# Tuning an antibody against a bacterial PadR regulator

A lone glutamate sat on a helix, in a site where the other charged residues were lysines and arginines. The site belonged to a bacterial transcription regulator with a PadR N-terminal domain, and the binder was an antibody Fv in which a script made one substitution at a time. All structures and changes in binding described here were predicted by computation, and none was measured.

Target sequence: MTYQLGAALTDAIVLAIIAKGDTYGYSISQEMKKVTDLKESTLYPVLRRLQNHGYLGTYDQPFQGRNRKYYYLTPEGKKQYQHFVDEWITYRAGIEEIILGGTKNGQE

Starting antibody: VH: QVQLQESGPGLVKPSQTLSLTCSFSGFSLTDGNIEAGWIRQPSGKGLEWLAHISSSDETDYNPSLKSRLTISKDTSKNQVSLKITSVTAADTAVYFCARFLLEEQSFDSWGQGTLVTVSS VL: DIQMTQSTSSLSASVGDRVTITCRASQSIDGFLNWYQQKPGKAVKLLIYWASTLQSGVPSRFSGSGSGTDYTLTISSLQQEDFATYFCQQFLEVPYTFGQGTKLEIK

Here is the predicted structure of the unmutated complex.
């Protein structure tokens, strides 16, 4: 991948994945791999940081003889996710204006 | 009951390839929360992490040995293997395999270790 | 690489004593630290993960604390079976690294 994710965008994507429904770390990892090369060993520190900031809560659910840890957005996590969405819309538009302005897309 | 057991050659000559196998029971490497790893301990010294492999075959290696290490797994046999090429006396150690839990970020279950001596 | 230092290599104490074992990281690791117990002829045992969370089945006399670069393992009332070597380990980044170990000897 030519573009690497920074910490803020990584956090935003993780919150966005969990916003679609409570889920567990391995499932989050598989969704992340659709857009980045993030290794599983790198994801769990991100989850811990987001939990420590109060954005994620957890609960255990029985699965195949073990407890599987599920993550959900707290009220603060939902607010932070919406903040990331709002900031991304503005940021993306600015970046696209610069990057796409040098290539003919038929509109500029 | 979670159990891990290392198997190795005991004695390896310098410049040869050291091959280790870990057989385990009570868990599966197809579980996305579980990775397997190798740690070694030279006599009278501390522990040195070597490598681990995820359920999706992602690998991480200690950069100090990176080009000499290969970790692999055979999920049908409940086995994880480590190869170390071009060994020297510095590779003489007790070798442990261990289960790494991603949610807990810790090596929660270890084998007893197997001694490997590199000597002519 | 993050270096983990256990400045005390060996320590003697009596049954019933309160014992602390220290571990220092070469940079802040934000609680990304585990404690392990090693006894001769036995598999290594996880005691504490995430700096302060007690592993299931570990006696409550064990506790962990610390932040930033400085972490401690505490045994509140030493028992005969606590004779062992204790290692800290950081997991903030690869390579995961261990302290050199602190051997606890019971008088």
């Amino acid at each position: 991948m030519t573009y690497q994710l920074g910490a803020a965008l990584t956090d935003a994507i993780v919150l966005a994945i969990i916003a679609k429904g409570d889920t567990y770390g391995y499932s989050i990892s598989q969704e992340m791999k659709k857009v980045t090369d993030l290794k599983e060993s790198t994801l769990y520190p991100v989850l811990r940081r987001l939990q420590n900031h109060g954005y994620l809560g957890t609960y255990d659910q029985p699965f195949q003889g073990r407890n599987r840890k599920y993550y959900y957005l707290t009220p603060e996590g939902k607010k932070q996710y919406q903040h990331f969405v709002d900031e991304w819309i503005t940021y993306r538009a600015g970046i696209e204006e610069i990057i796409l302005g040098g290539t003919k897309n038929g509109q500029e | 009951q979670v159990q891990l057991q290392e198997s190795g050659p005991g004695l390896v000559k310098p410049s040869q390839t050291l091959s280790l196998t870990c057989s385990f029971s009570g868990f599966s490497l197809t579980d996305g929360n579980i990775e397997a790893g190798w740690i070694r301990q030279p006599s009278g010294k501390g522990l040195e992490w070597l490598a681990h492999i995820s359920s999706s075959d992602e690998t991480d290696y200690n950069p100090s040995l990176k080009s000499r290490l290969t970790i692999s797994k055979d999920t049908s046999k409940n086995q994880v293997s480590l190869k170390i090429t071009s060994v020297t006396a510095a590779d003489t150690a007790v070798y442990f395999c261990a289960r790494f839990l991603l949610e807990e970020q810790s090596f929660d279950s270890w084998g007893q270790g197997t001694l490997v001596t590199v000597s002519s | 690489d993050i270096q983990m230092t256990q400045s005390t290599s060996s320590l003697s104490a009596s049954v019933g004593d309160r014992v602390t074992i220290t571990c220092r990281a070469s940079q802040s690791i934000d609680g990304f630290l585990n404690w392990y117990q090693q006894k001769p002829g036995k598999a290594v045992k996880l005691l504490i993960y995430w700096a302060s969370t007690l592993q299931s089945g570990v006696p409550s006399r064990f506790s962990g604390s610390g932040s930033g670069t400085d972490y401690t393992l505490t045994i509140s009332s030493l028992q005969q079976e606590d004779f062992a070597t204790y290692f800290c380990q950081q997991f903030l980044e690869v390579p995961y690294t261990f302290g050199q170990g602190t051997k606890l000897e019971i008088k």

Antibody residues carry a VH or VL label and are numbered sequentially along each chain, while unlabelled residues belong to the target. Each candidate was compared with the parent sequence, meaning the best design up to that point.

The glutamate was E40. In the starting model, CDR-H2 lay beside it and contacted K33, K39 and S41. CDR-H1 reached R66, CDR-H3 rested against E40, Y44 and K69, and two light-chain aromatics, VL F32 and VL W50, covered P45 and R48.

## 1. VH S54K

The first candidate carried VH S54K in CDR-H2, and computed binding went down. The serine had only grazed E40. A lysine might have been expected to pair with that glutamate, but the model could not place the complex reliably, leaving no contacts to interpret. The starting antibody remained the parent sequence.

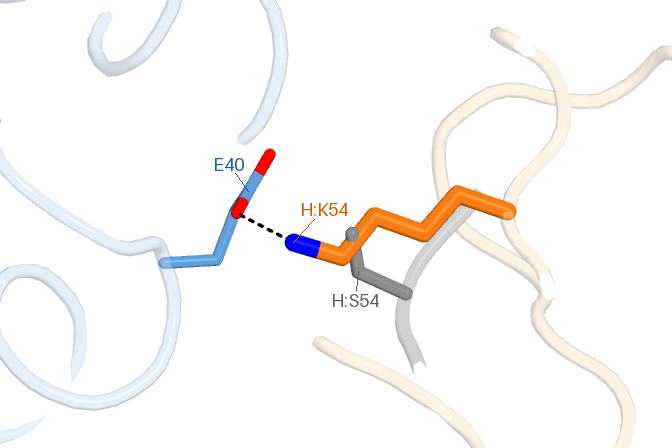
VH S54K beside E40, with the old side chain in gray, the new one in orange and the target in blue. Each close-up shows one of several predicted models, with close polar atoms joined by dashes; the text follows the consensus of the predictions, so the two can differ.

## 2. VH E35M

With VH E35M in CDR-H1, computed binding went up. The original glutamate had held a negative charge close to E40, whereas the neutral methionine made no consistent contact with the target. The gain therefore probably came from relieving repulsion, which can help without any new bond forming. This candidate became the parent sequence.

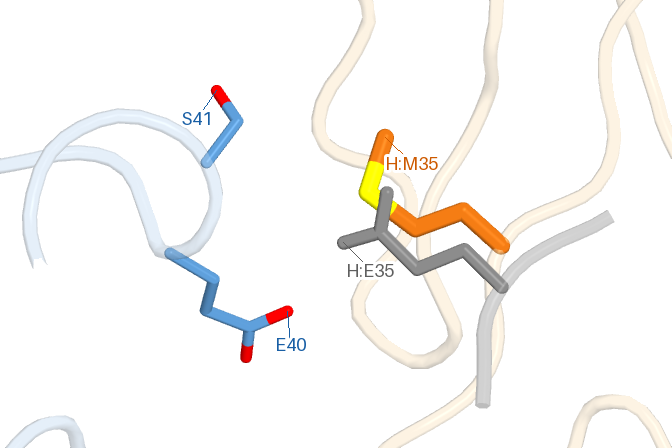
VH E35M, shown with E40 and S41.

## 3. VH D60S

VH D60S in CDR-H2 made the antibody less likely to bind, by the model. The aspartate had formed a salt bridge with K39 and a hydrogen bond to S41. No dependable structure emerged for the serine version, but an uncharged side chain cannot form a salt bridge, which may explain the drop. The aspartate stayed.

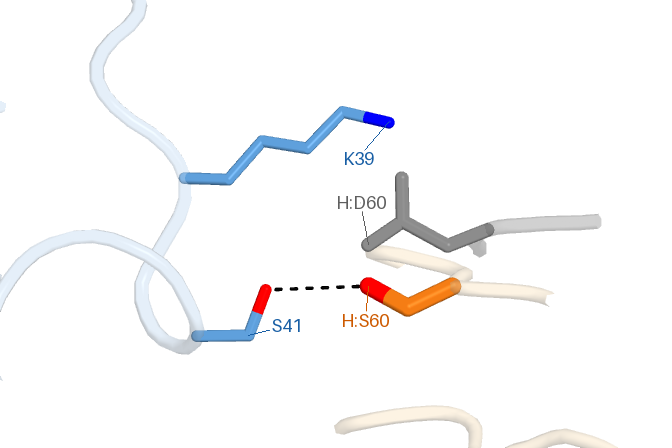
VH D60S, shown with K39 and S41.

## 4. VL Y96R

In CDR-L3, VL Y96R left computed binding about the same. Tyrosine and arginine each just brushed S41, so even a change in charge seemed to matter little at such a loose contact. The substitution was not kept.

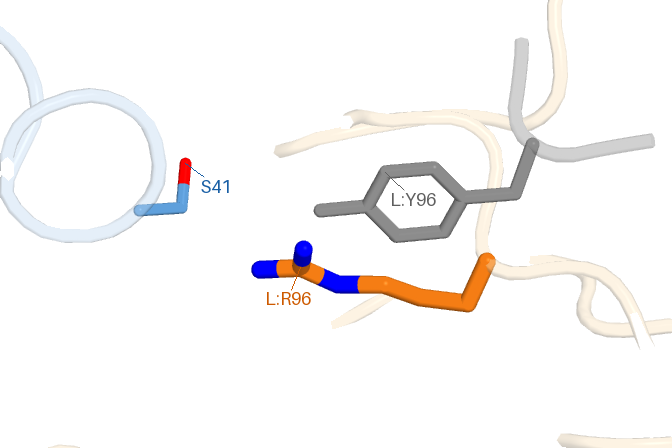
VL Y96R near S41.

## 5. VH E103F

Computed binding fell with VH E103F in CDR-H3. The glutamate had lain against Y44 and hydrogen-bonded to Y71, while the phenylalanine settled against N67, R68 and K69. The ring's new packing apparently did not make up for what the acidic side chain had supplied, and the parent sequence stood.

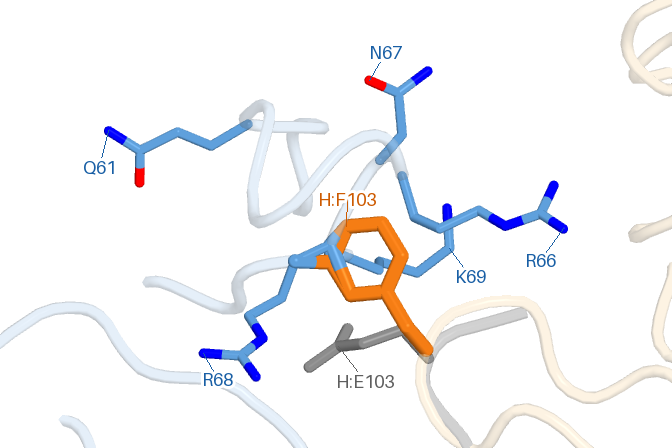
VH E103F near N67, R68 and K69, with the old binder laid onto the new pose.

## 6. VH E103Y

The next candidate, VH E103Y, was less likely to bind than the parent sequence, by the model. Tyrosine leaned on K69 and made a hydrogen bond to the target's own D60, replacing the glutamate's contacts with Y44 and Y71. Giving the ring a polar group was evidently not enough, so the glutamate was retained.

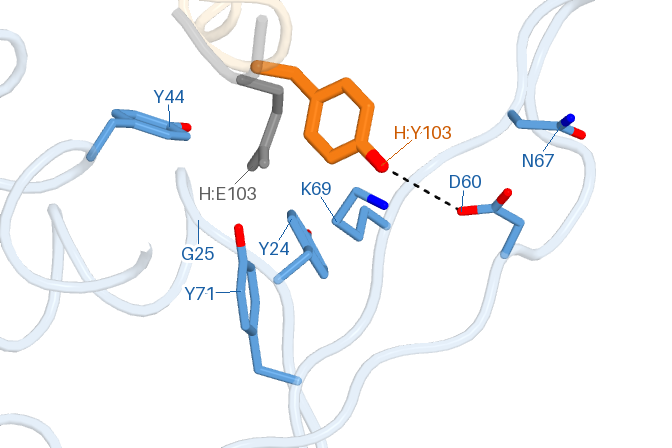
VH E103Y among target residues including Y44, D60, K69 and Y71.

## 7. VH T59V

VH T59V in CDR-H2 made no appreciable difference to computed binding. This position hydrogen-bonded to K39 through its backbone, and valine preserved that bond. The threonine hydroxyl appeared dispensable, but with no gain the parent sequence stayed as it was.

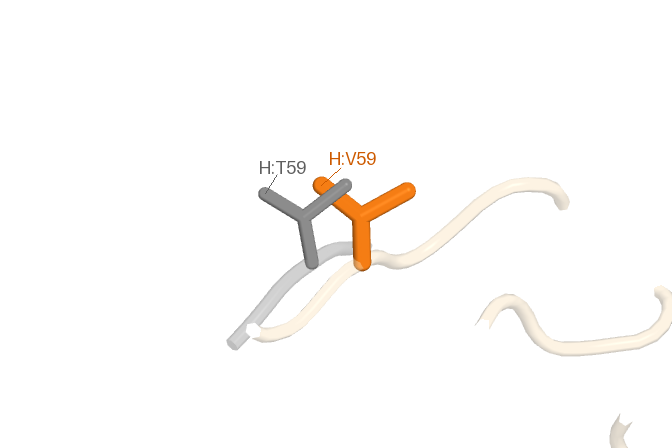
VH T59V, with no target residue close enough to be drawn.

## 8. VH L101R

Computed binding held roughly steady with VH L101R in CDR-H3. Leucine had scarcely reached R66. Arginine lay against it, but in doing so brought two positive charges together. The added packing and the repulsion may have cancelled out, and the substitution was set aside.

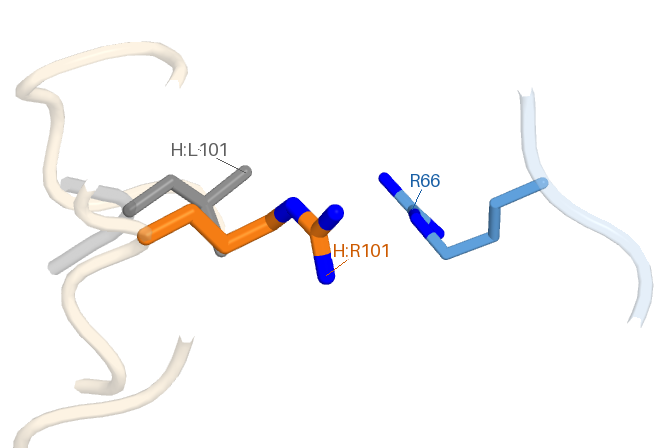
VH L101R beside R66.

## 9. VH T59I

The VH T59I candidate was about as likely to bind as the parent sequence, by the model. The backbone bond to K39 survived the larger side chain. Elsewhere, VL D30 picked up a backbone hydrogen bond to N52, without a clear benefit. Threonine was kept.

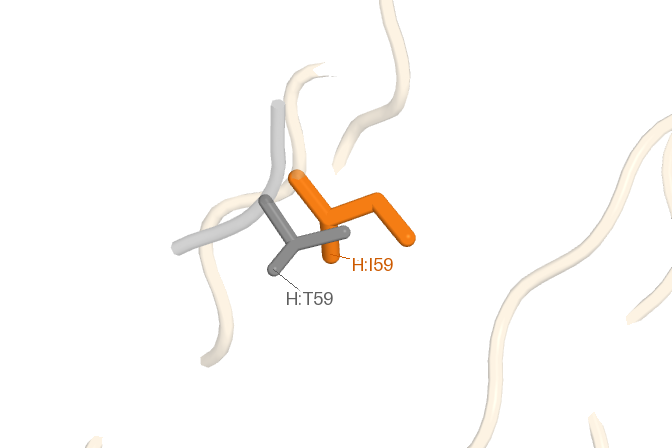
VH T59I, with no target residue within drawing distance.

## 10. VH G32E

When VH G32E was made in CDR-H1, computed binding rose. Glycine, having no side chain, had made only glancing contact with Y26. The glutamate nestled against Y24, Y26 and R66 and formed salt bridges with R66 and R68. That chemistry suited the patch, where tyrosine rings offered a surface for the side chain's carbons and the strand arginines complemented its charge.

The antibody also shifted on the target. Relative to the parent sequence, VH D31 gained packing and a salt bridge with R66, VH D60 came to rest against K39, and VH R99 no longer held its positive charge near R66. Those changes may have contributed too. The parent sequence now carried VH E35M + VH G32E.

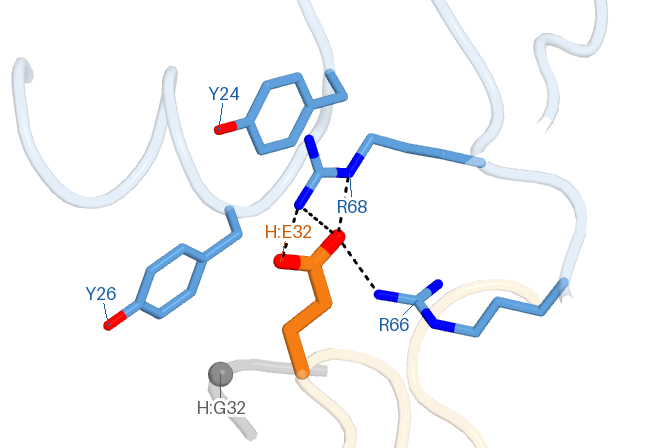
VH G32E among Y24, Y26, R66 and R68.

## 11. VH S54Q

VH S54Q sent computed binding sharply down. In the new parent sequence, the serine donated a hydrogen bond to E40, whereas glutamine merely pressed against that residue. VH S56 lost its own bond to E40, and in CDR-H1 the packing of VH D31 on R66 and of VH E32 on Y24 disappeared. The longer side chain probably crowded a close fit and disturbed the neighboring loop. It was discarded.

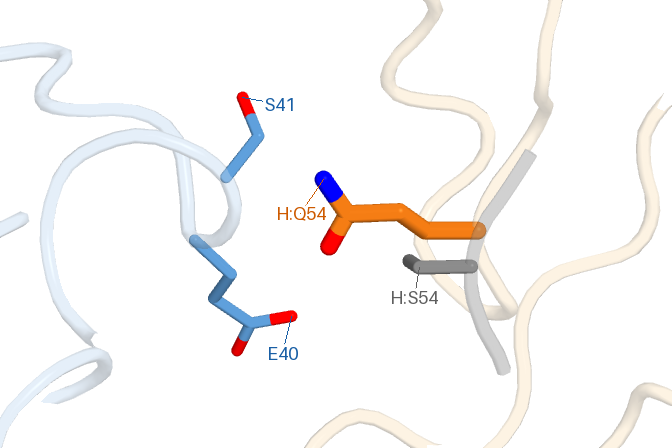
VH S54Q, shown with E40 and S41.

## 12. VH S54R

By the model, VH S54R left the antibody far less likely to bind. It removed the hydroxyl that had bonded to E40, and the prediction gave no trustworthy arrangement for the complex. Lysine, glutamine and arginine had now all fared worse than serine, suggesting that small size mattered more here than a charge opposite to that of E40. Serine stayed.

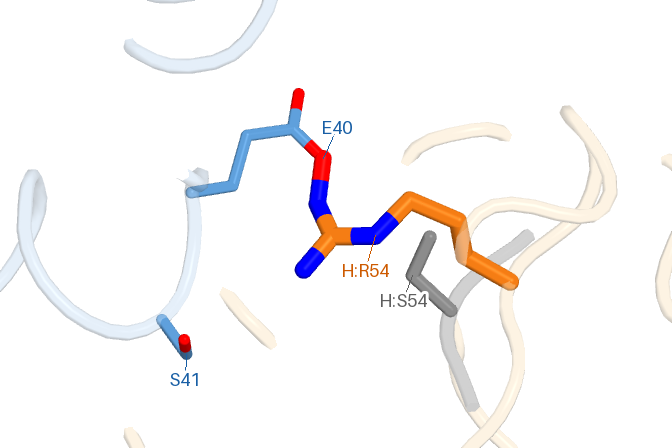
VH S54R near E40 and S41.

## 13. VH D60I

Computed binding dropped steeply with VH D60I. Isoleucine still lay against K39 but could make neither the salt bridge to it nor the hydrogen bond to S41. VH E32 also lost its packing against Y24 and R66. Together with the serine result, this pointed to a need for the carboxylate, and the parent sequence kept it.

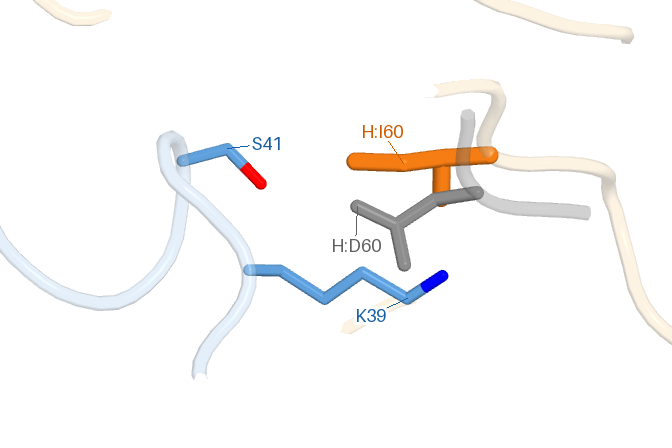
VH D60I beside K39 and S41.

## 14. VH E103M

The candidate bearing VH E103M was much less likely to bind, by the model. Methionine matched the glutamate's packing against Y44 and K69 but lacked the hydrogen bond to Y71, and VH D60 lost its packing on K39. All three replacements tried here had removed both that bond and a negative charge near K69, so either loss could have been responsible. The substitution was dropped.

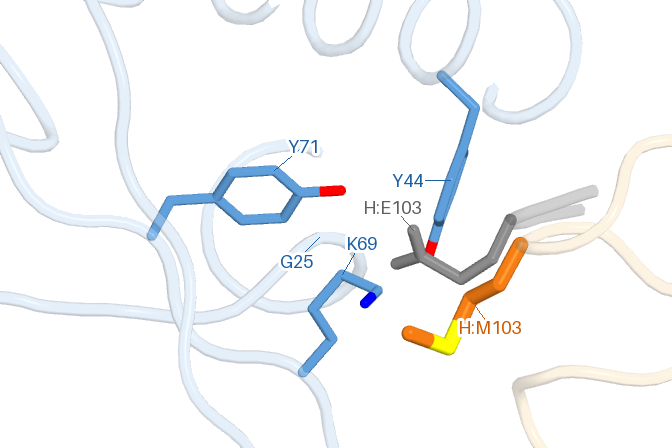
VH E103M among G25, Y44, K69 and Y71.

## 15. VH T59Q

With VH T59Q, computed binding was essentially unchanged. Glutamine kept the backbone hydrogen bond to K39, just as valine and isoleucine had. The position probably tolerated all three because its contact did not involve the side chain. The parent sequence carried on with threonine.

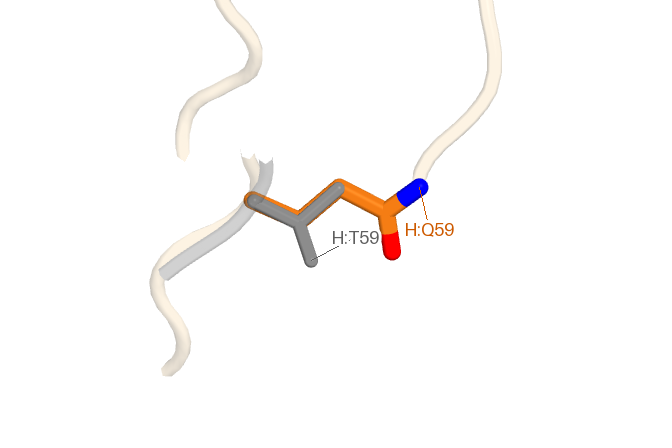
VH T59Q, with no target residue near enough to appear.

## 16. VH E32R

VH E32R reversed a charge in CDR-H1, and computed binding went far down. Arginine lay against Y26 and hydrogen-bonded to it, but gave up the salt bridges with R66 and R68 and the packing against Y24 and R66. The losses spread to the packing of VH D31 on R66 and the hydrogen bonds between VH S54 and E40 and between VH E103 and Y71. A positive side chain was presumably unwelcome beside the target's arginines, and glutamate remained.

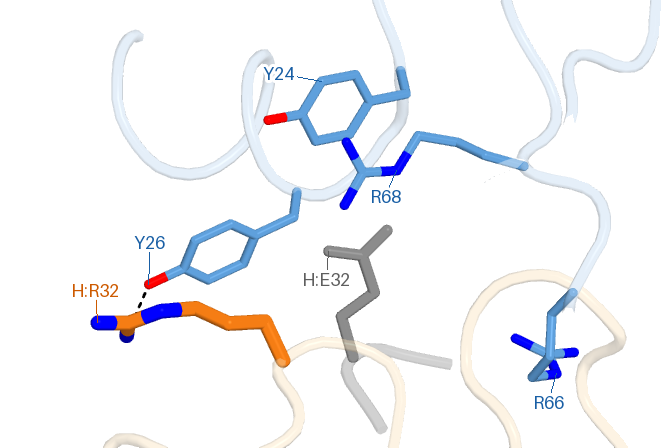
VH E32R, shown with Y24, Y26, R66 and R68.

## 17. VL F91A

VL F91A in CDR-L3 raised computed binding by a large margin. Both phenylalanine and alanine only skimmed P45. Elsewhere, VL F32 gained packing against R48, while VH D60 lost its packing on K39 and VH E103 lost its hydrogen bond to Y71.

These contacts did not readily explain so large a gain, though removing a bulky ring may have let the light chain settle better against the helix. The result also suggested that the Y71 bond was not essential, leaving charge as the likelier reason glutamate was favored at VH 103. The substitution was kept.

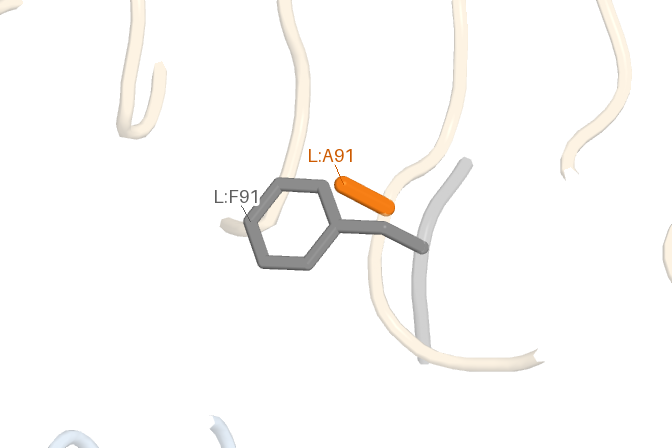
VL F91A, with no target residue close enough to be shown.

## The final design

The best design overall combined VH G32E + VH E35M + VL F91A. Its computed binding was far above that of the starting antibody, and its interface was predicted with confidence.

Final antibody: VH: QVQLQESGPGLVKPSQTLSLTCSFSGFSLTDENIMAGWIRQPSGKGLEWLAHISSSDETDYNPSLKSRLTISKDTSKNQVSLKITSVTAADTAVYFCARFLLEEQSFDSWGQGTLVTVSS VL: DIQMTQSTSSLSASVGDRVTITCRASQSIDGFLNWYQQKPGKAVKLLIYWASTLQSGVPSRFSGSGSGTDYTLTISSLQQEDFATYFCQQALEVPYTFGQGTKLEIK

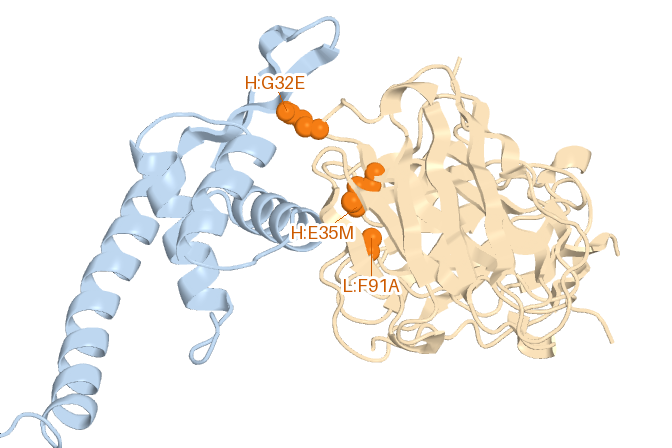
The whole final complex, with the target in pale blue, the antibody in pale orange and the side chains of VH G32E, VH E35M and VL F91A as orange spheres.

## What this target wants from a binder

The predictions favored acidic side chains facing the target's basic residues. VH E32 paired with R66 and R68 while lying against Y24 and Y26, VH D60 joined K39 and S41, and VH E103 sat against Y44 and K69. Every alternative tried at those positions gave lower computed binding. VH D31 and VH E58 added salt bridges to R66 and K33, respectively, although neither was varied.

Around E40, the model preferred a small hydrogen-bond donor, serine, at VH 54, and neutral methionine over glutamate at VH 35. Along the same helical stretch, VH L102, VL F32 and VL W50 supplied packing against Y44, P45 and R48, and alanine was strongly favored over phenylalanine at VL 91. VH 59, VH 101 and VL 96 tolerated the substitutions tried.

The choices to avoid, by the model, were a long side chain at VH 54, a positive charge at VH 32, a negative charge at VH 35, and an uncharged replacement for the acid at VH 60 or VH 103.